# Antibody recognition of a DUF2795 domain

The target is a DUF2795 domain-containing protein from Micromonosporaceae, and the chain shown may be a single domain of it. Its binding site centres on a helix running from P40 to A48, flanked by a helical stretch from V63 to E68 and the tail that follows.

Target sequence: MAGELSGEDLETRLDALFIGEERLSVAEIRRRAVAEDMSPGLLLCIDALPEGEYAQDEVLDAVRTHAETTPPS

The binder is an antibody Fv with heavy and light chains. Its residues are numbered sequentially along each chain, not by an antibody convention.

Starting design: VH: EVQLVQSGGGLVKPGGSLRLSCAASGITLSNYVMSWVRQAPGKGLEWVSVILPSGNTHYADSVKGRFTISRDNSKNTLYLQMNSLRAEDTAVYYCARLFIDYNFSEFFDYWGQGTLVTVSS VL: DIQMTQSPSSLSASVGDRVTITCRASQSDYSSLNWYQQKPGKAPKLLIYAASNLQSGVPSRFSGSGSETEFTLTISSLHPDDFATYYCQQLDGSPRTTFGQGTKVEIK

The predicted pose of the binder on its target:
Amino acid sequence: MAGELSGEDLETRLDALFIGEERLSVAEIRRRAVAEDMSPGLLLCIDALPEGEYAQDEVLDAVRTHAETTPPS
Amino acid sequence: EVQLVQSGGGLVKPGGSLRLSCAASGITLSNYVMSWVRQAPGKGLEWVSVILPSGNTHYADSVKGRFTISRDNSKNTLYLQMNSLRAEDTAVYYCARLFIDYNFSEFFDYWGQGTLVTVSS
Amino acid sequence: DIQMTQSPSSLSASVGDRVTITCRASQSDYSSLNWYQQKPGKAPKLLIYAASNLQSGVPSRFSGSGSETEFTLTISSLHPDDFATYYCQQLDGSPRTTFGQGTKVEIK
């Protein structure tokens, strides 16, 4: 689970959450992410989303925004 | 430079209330996962509460219903409102940022200096 | 809930000794396991994140290893400055956070 974030790998994993659905609530996204064994850090980024319904690309953008590659030095 | 400067501690009687403050500079608090962590005298670290960028909050079972984490974005300040205080709440309280990196590793990288809360008759 | 148990709870060692501290989790969830150093009267300081990554500014005598349920912090050659208490930490089923109970390292 650690090191799972790459552009293609993350996008593919997030696409899997939206099978059969265009938009999902944060609670359902989290539930499906748990079922896909996503790491606690990624789950925390999902939980950081405001309450509402989201498409895959909106979740991807939000998750990338919260996951910075390097702390400021 | 990121700094977390704490205030608001002190001595309070059981059943009393106290509000702790954690003022940030160098970061915008509402963009980050922020937590309170406490340490009773001579004891280890105990997580207390977290507030997420969404505004969602979570609490340790030992404080749920008595403590409220919040933030004031206009003042860039994190708060912990502590009600119905008990002797076992006596501790140094730290605010801290839980940073999440690109690989979804999570860790506390910035800590406040700590504020002592003493709950005693 | 994940419980984390550190071993030993305390130890005494001489300058120059190799010190090993273990953190064992009650179950694996692949979360980031981190190590912190805390000196008396000070806030904790991050040493190691995600099991083995050395935080900037931390001396190379510190290293971390392990995965799943067992993790180790090693100080290859103890310095007087390393007298402190060490804590492991990770998320416990997000967004909850759990710390180990701590290991106090005293200089003999």

All structures and binding effects described here come from prediction rather than measurement. Each step alters the running best and is compared with it.

## The central helix and the tail

The first step is light P95F, in CDR-L3, where the proline only grazes target L44. The change is predicted to be helpful and is carried forward. F95 rests against target L43 and L44, probably covering leucine surface that proline cannot reach. Elsewhere, heavy S54 gains a hydrogen bond to target D47 but loses contact with A48, while heavy I100 and E106 both engage target G41.

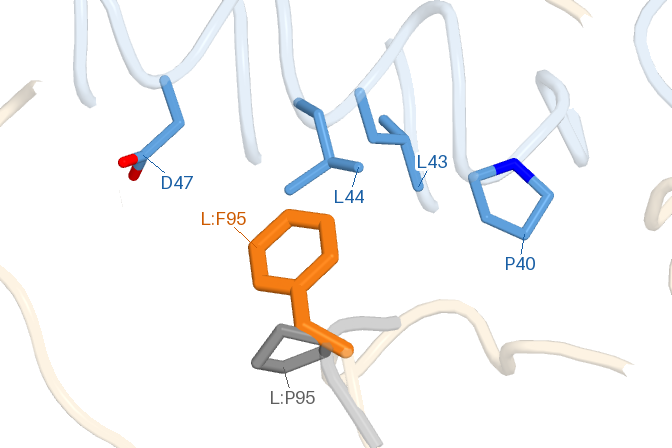
Light P95F beside target P40, L43, L44 and D47, with the old binder laid onto the new pose, the old side chain gray, the new one orange and the target's residues blue. Here and below, any dashes link polar atoms that lie close in one sampled model; the description keeps to bonds found in a majority of the models.

Heavy F99Y adds a hydroxyl to a CDR-H3 ring that lies against target T70. It is predicted to be very harmful. The tyrosine hydrogen-bonds to the backbone of target E68 and touches T69, but the pose shifts, separating heavy V33 from target L44 and breaking the bond from heavy S54 to D47. The new bond seems to come at the expense of the wider fit.

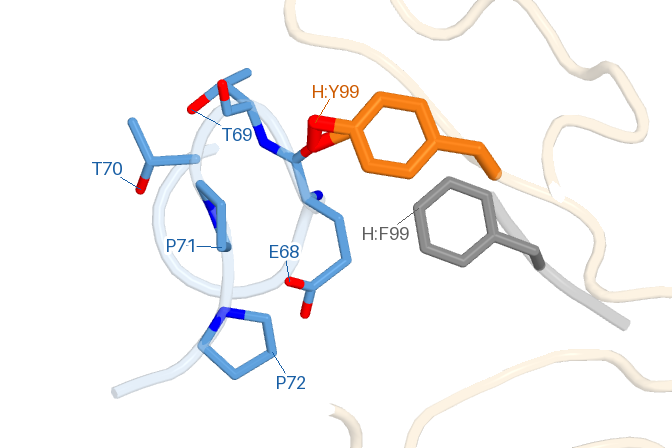
Heavy F99Y with target E68 through P72.

The next step pairs heavy I100V with heavy Y102R. I100 sits against target G41, L44 and C45, while Y102 brushes A67 and E68. Together they are predicted to be helpful, and both join the running best. V100 keeps the same partners with a smaller side chain, and R102 settles against target A67. Arginine may suit this acidic neighbourhood, but neither change can be credited alone.

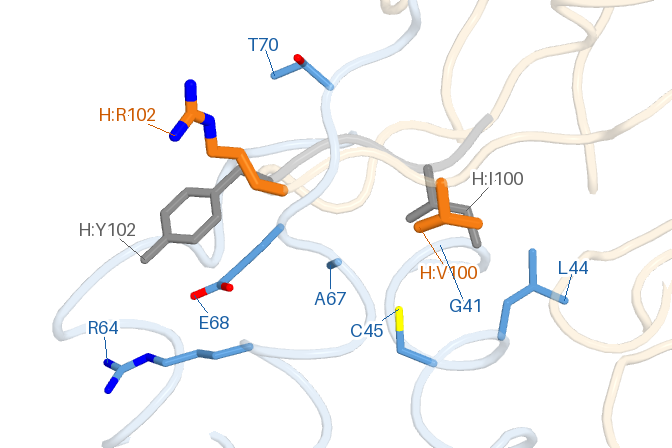
Heavy I100V and Y102R among target G41, L44, C45, R64, A67, E68 and T70.

Heavy V100Y then places an aromatic ring where valine meets target G41, L44 and C45. The change is predicted to be severely harmful, and no reliable binding arrangement emerges. A spot that accepts isoleucine and valine probably lies too close to the helix to hold tyrosine.

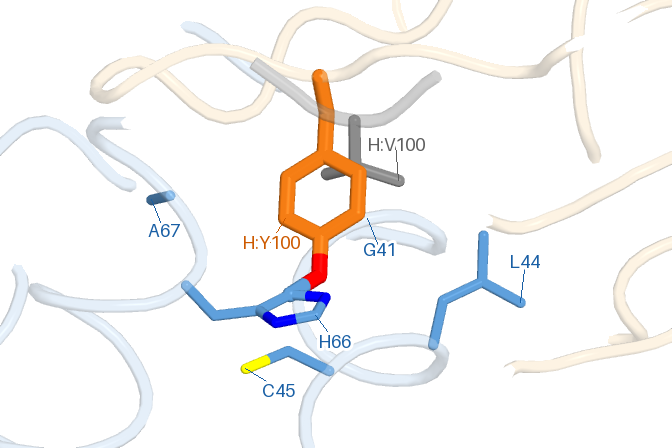
Heavy V100Y near target G41, L44, C45, H66 and A67.

## The light-chain rim

In CDR-L1, light D29W and Y30D come together. D29 skims target P40, and Y30 leans on M1 and shares a backbone hydrogen bond with A2. The pair is predicted to be harmful. W29 makes fuller contact with target P40, and D30 still touches M1, but the bond to A2 is gone. That loss may outweigh the added packing, though the two changes cannot be separated.

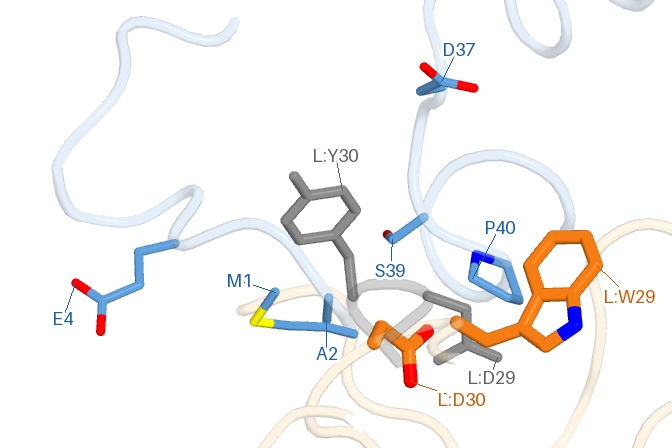
Light D29W and Y30D with target M1, A2, E4, D37, S39 and P40.

Light Y30F removes the hydroxyl from that same tyrosine at target M1 and A2, while light D92S shortens a CDR-L3 residue at the fringe of target P40. This step is predicted to be very harmful, leaving the antibody's placement uncertain. The earlier contacts do not explain so large an effect.

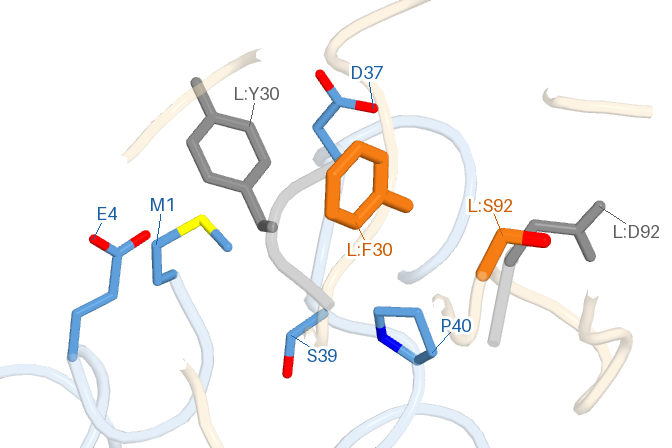
Light Y30F and D92S, laid onto the earlier design's pose, with target M1, E4, D37, S39 and P40.

## The groove and its borders

Heavy F104 lies in a largely nonpolar groove formed by target L10, G41, L42, C45 and V63, and neighbouring heavy S105 just reaches target G3. Combining heavy F104I and S105W is predicted to be harmful. The pose moves, I104 keeps the other groove contacts but loses target V63, and W105 finds no lasting partner. Isoleucine may be too short to span the groove, although the tryptophan could also be responsible.

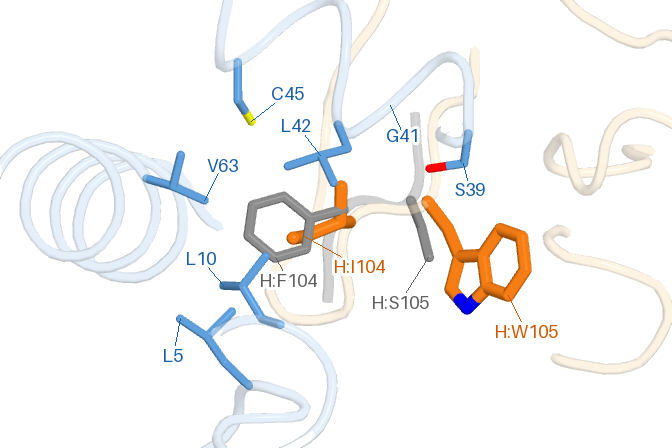
Heavy F104I and S105W with target L5, L10, S39, G41, L42, C45 and V63.

One step combines heavy F99K and D101T with light S31T and D92S. Heavy F99 rests on target T70 and P71, and heavy D101 grazes A67. Light S31 sits against target P40, which light D92 only brushes. The set is predicted to be strongly harmful, with no dependable pose. Losing the ring against the tail is one plausible cause among several.

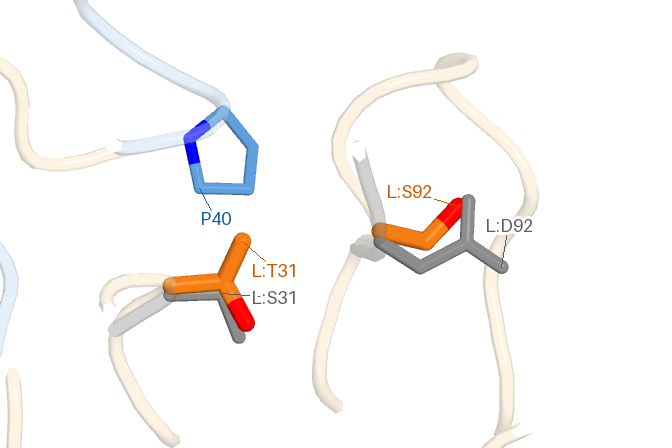
Light S31T and D92S, laid onto the earlier design's pose, beside target P40.

Heavy L52D alters a CDR-H2 leucine touching target L44 and D47, and heavy F99I replaces the ring on target T70 and P71. Their joint effect is predicted to be very harmful, and the complex has no well-defined arrangement. Aspartate would bring negative charge next to target D47, while isoleucine lacks a flat face for the tail, so either could contribute.

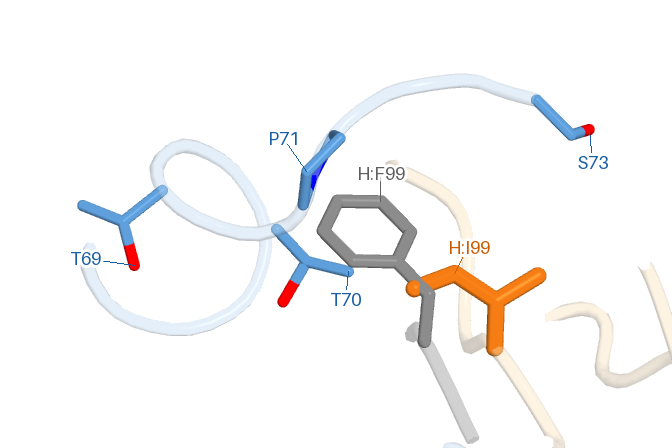
Heavy F99I with target T69, T70, P71 and S73.

## CDR-L3 along the helix

Light F95E puts a carboxylate in place of the ring covering target L43 and L44. It is predicted to be severely harmful. No convincing pose forms, as might be expected for a negative charge facing leucines with target D47 nearby.

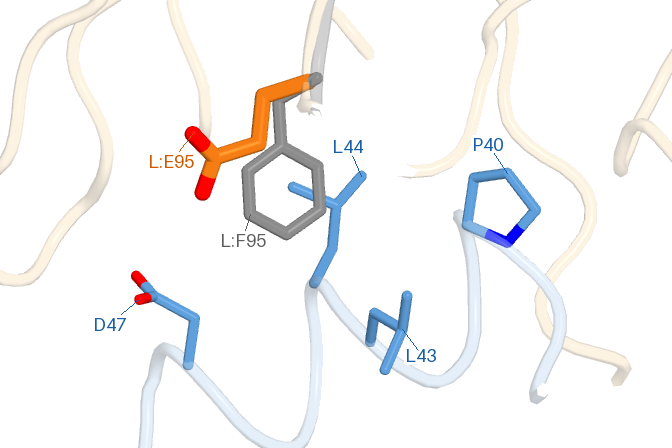
Light F95E, laid onto the earlier design's pose, with target P40, L43, L44 and D47.

Light F95L exchanges that ring on target L43 and L44 for an aliphatic side chain. This change is predicted to be harmful, though less so than glutamate. L95 touches target R30, P40 and L44 but loses L43, and heavy P53 gains contact with target A48. Nonpolar character apparently provides only part of the benefit, with phenylalanine's breadth covering both leucines.

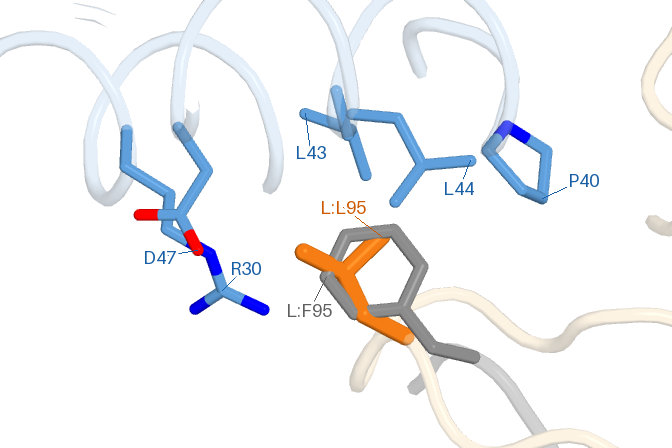
Light F95L with target R30, P40, L43, L44 and D47.

Light G93Y adds a side chain where glycine makes only glancing contact with target P40 and L43. It is predicted to be harmful. Y93 does press against both residues, and light F95 now reaches target D47, so the contacts alone do not account for the result. The loop may depend on glycine's backbone freedom.

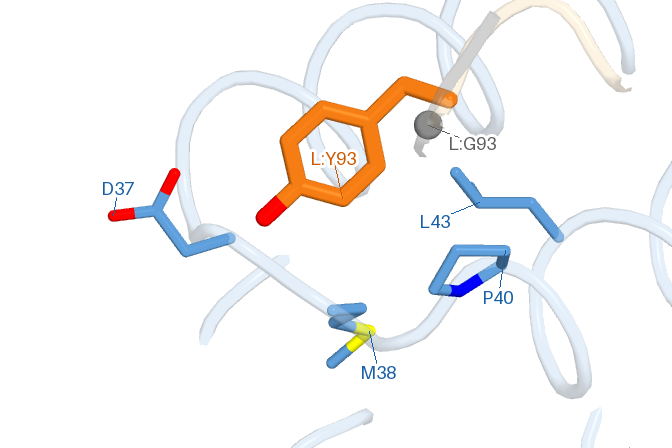
Light G93Y with target D37, M38, P40 and L43.

Light Q90V concerns a residue with no persistent target contact. The change is predicted to be harmless but brings no clear gain, so the running best retains glutamine. Valine also stays clear of the target, which likely explains the indifference.

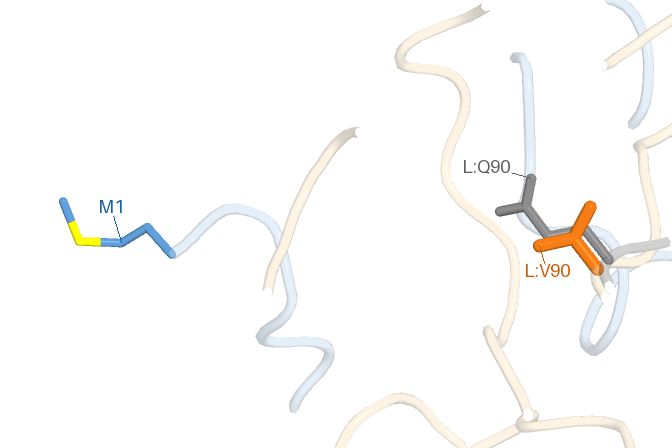
Light Q90V with target M1.

## The heavy-chain loops

Heavy F99R and F104W replace the ring on target T70 and P71 and the ring in the groove between target L10 and V63. The combination is predicted to be very harmful. Yet R99 keeps both tail contacts and hydrogen-bonds to the T70 backbone, while W104 keeps the groove contacts and adds target A67. These contacts leave the loss unexplained, though burying a charge or crowding the groove might contribute.

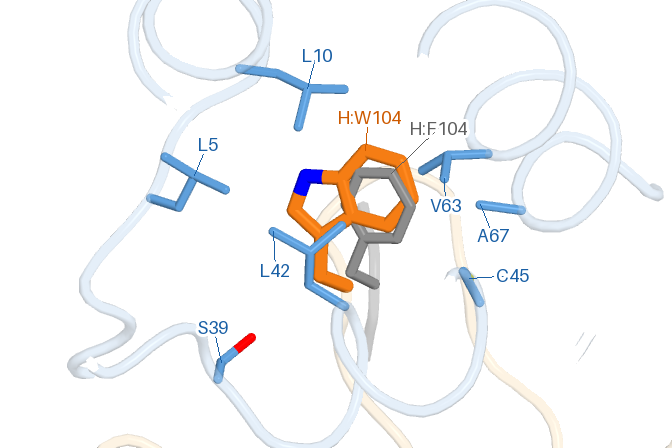
Heavy F104W with target L5, L10, S39, L42, C45, V63 and A67.

Another step makes heavy P53V, N56R and R102K along with light S32D. Heavy P53 skims target A48, heavy N56 hydrogen-bonds to D47, heavy R102 rests on A67, and light S32 grazes A2. The set is predicted to be helpful and becomes the running best.

Heavy V53 now packs against target A48, and heavy R56 forms a salt bridge with D47 despite touching the like-charged R30. Heavy K102 makes a backbone hydrogen bond with target A67 and lies along E68, whereas light D32 remains marginal. Heavy S54 adds a backbone bond to target D47 and light Y30 meets P40, while heavy V33 and L52 release target L44. Closer pairing around D47 is a plausible source of the gain, but no change is isolated.

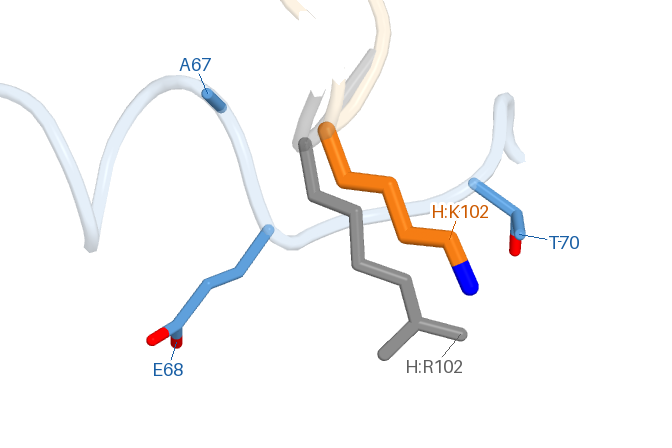
Heavy R102K with target A67, E68 and T70.

Heavy V100A trims the valine against target G41, L44 and C45, and light D92Y enlarges the residue at the edge of target P40. The pair is predicted to be strongly harmful and gives no trustworthy pose. Alanine may leave a gap against the helix, but light D92 is also replaced, as in earlier steps that lose the pose.

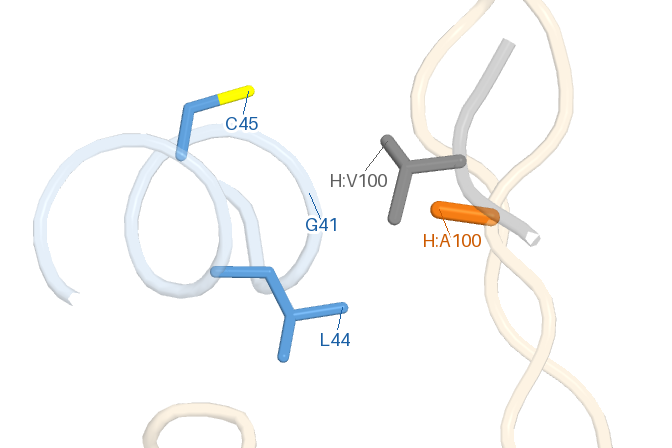
Heavy V100A with target G41, L44 and C45.

## The assembled interface

The best design overall carries heavy P53V, N56R, I100V and Y102K with light S32D and P95F. It is predicted to bind far better than the starting design, with moderate confidence in the modelled interface.

Final design: VH: EVQLVQSGGGLVKPGGSLRLSCAASGITLSNYVMSWVRQAPGKGLEWVSVILVSGRTHYADSVKGRFTISRDNSKNTLYLQMNSLRAEDTAVYYCARLFVDKNFSEFFDYWGQGTLVTVSS VL: DIQMTQSPSSLSASVGDRVTITCRASQSDYSDLNWYQQKPGKAPKLLIYAASNLQSGVPSRFSGSGSETEFTLTISSLHPDDFATYYCQQLDGSFRTTFGQGTKVEIK

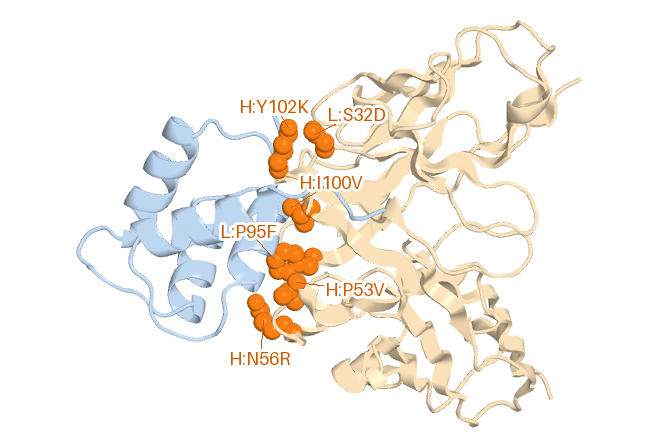
The final complex, with the target pale blue, the binder pale orange and the side chains that differ from the start shown as orange spheres.

The predictions favor close nonpolar coverage of the central helix and its surroundings. That means phenylalanine at light 95 over target L43 and L44, a medium-sized branched residue at heavy 100 against G41, L44 and C45, and phenylalanine at heavy 104 in the groove. Phenylalanine is also preferred at heavy 99, against target T70 and P71.

Around this core, the favored design meets target D47 with serine at heavy 54 and arginine at heavy 56, and places a basic residue at heavy 102 beside target E68. The arginine and the basic residue have support only in combination with other changes, as does keeping light Y30 and D92.

The predictions argue against an acid at light 95, a hydroxyl on the ring at heavy 99, and tyrosine at heavy 100 or light 93. On this target, extra contacts alone are a poor guide to predicted binding.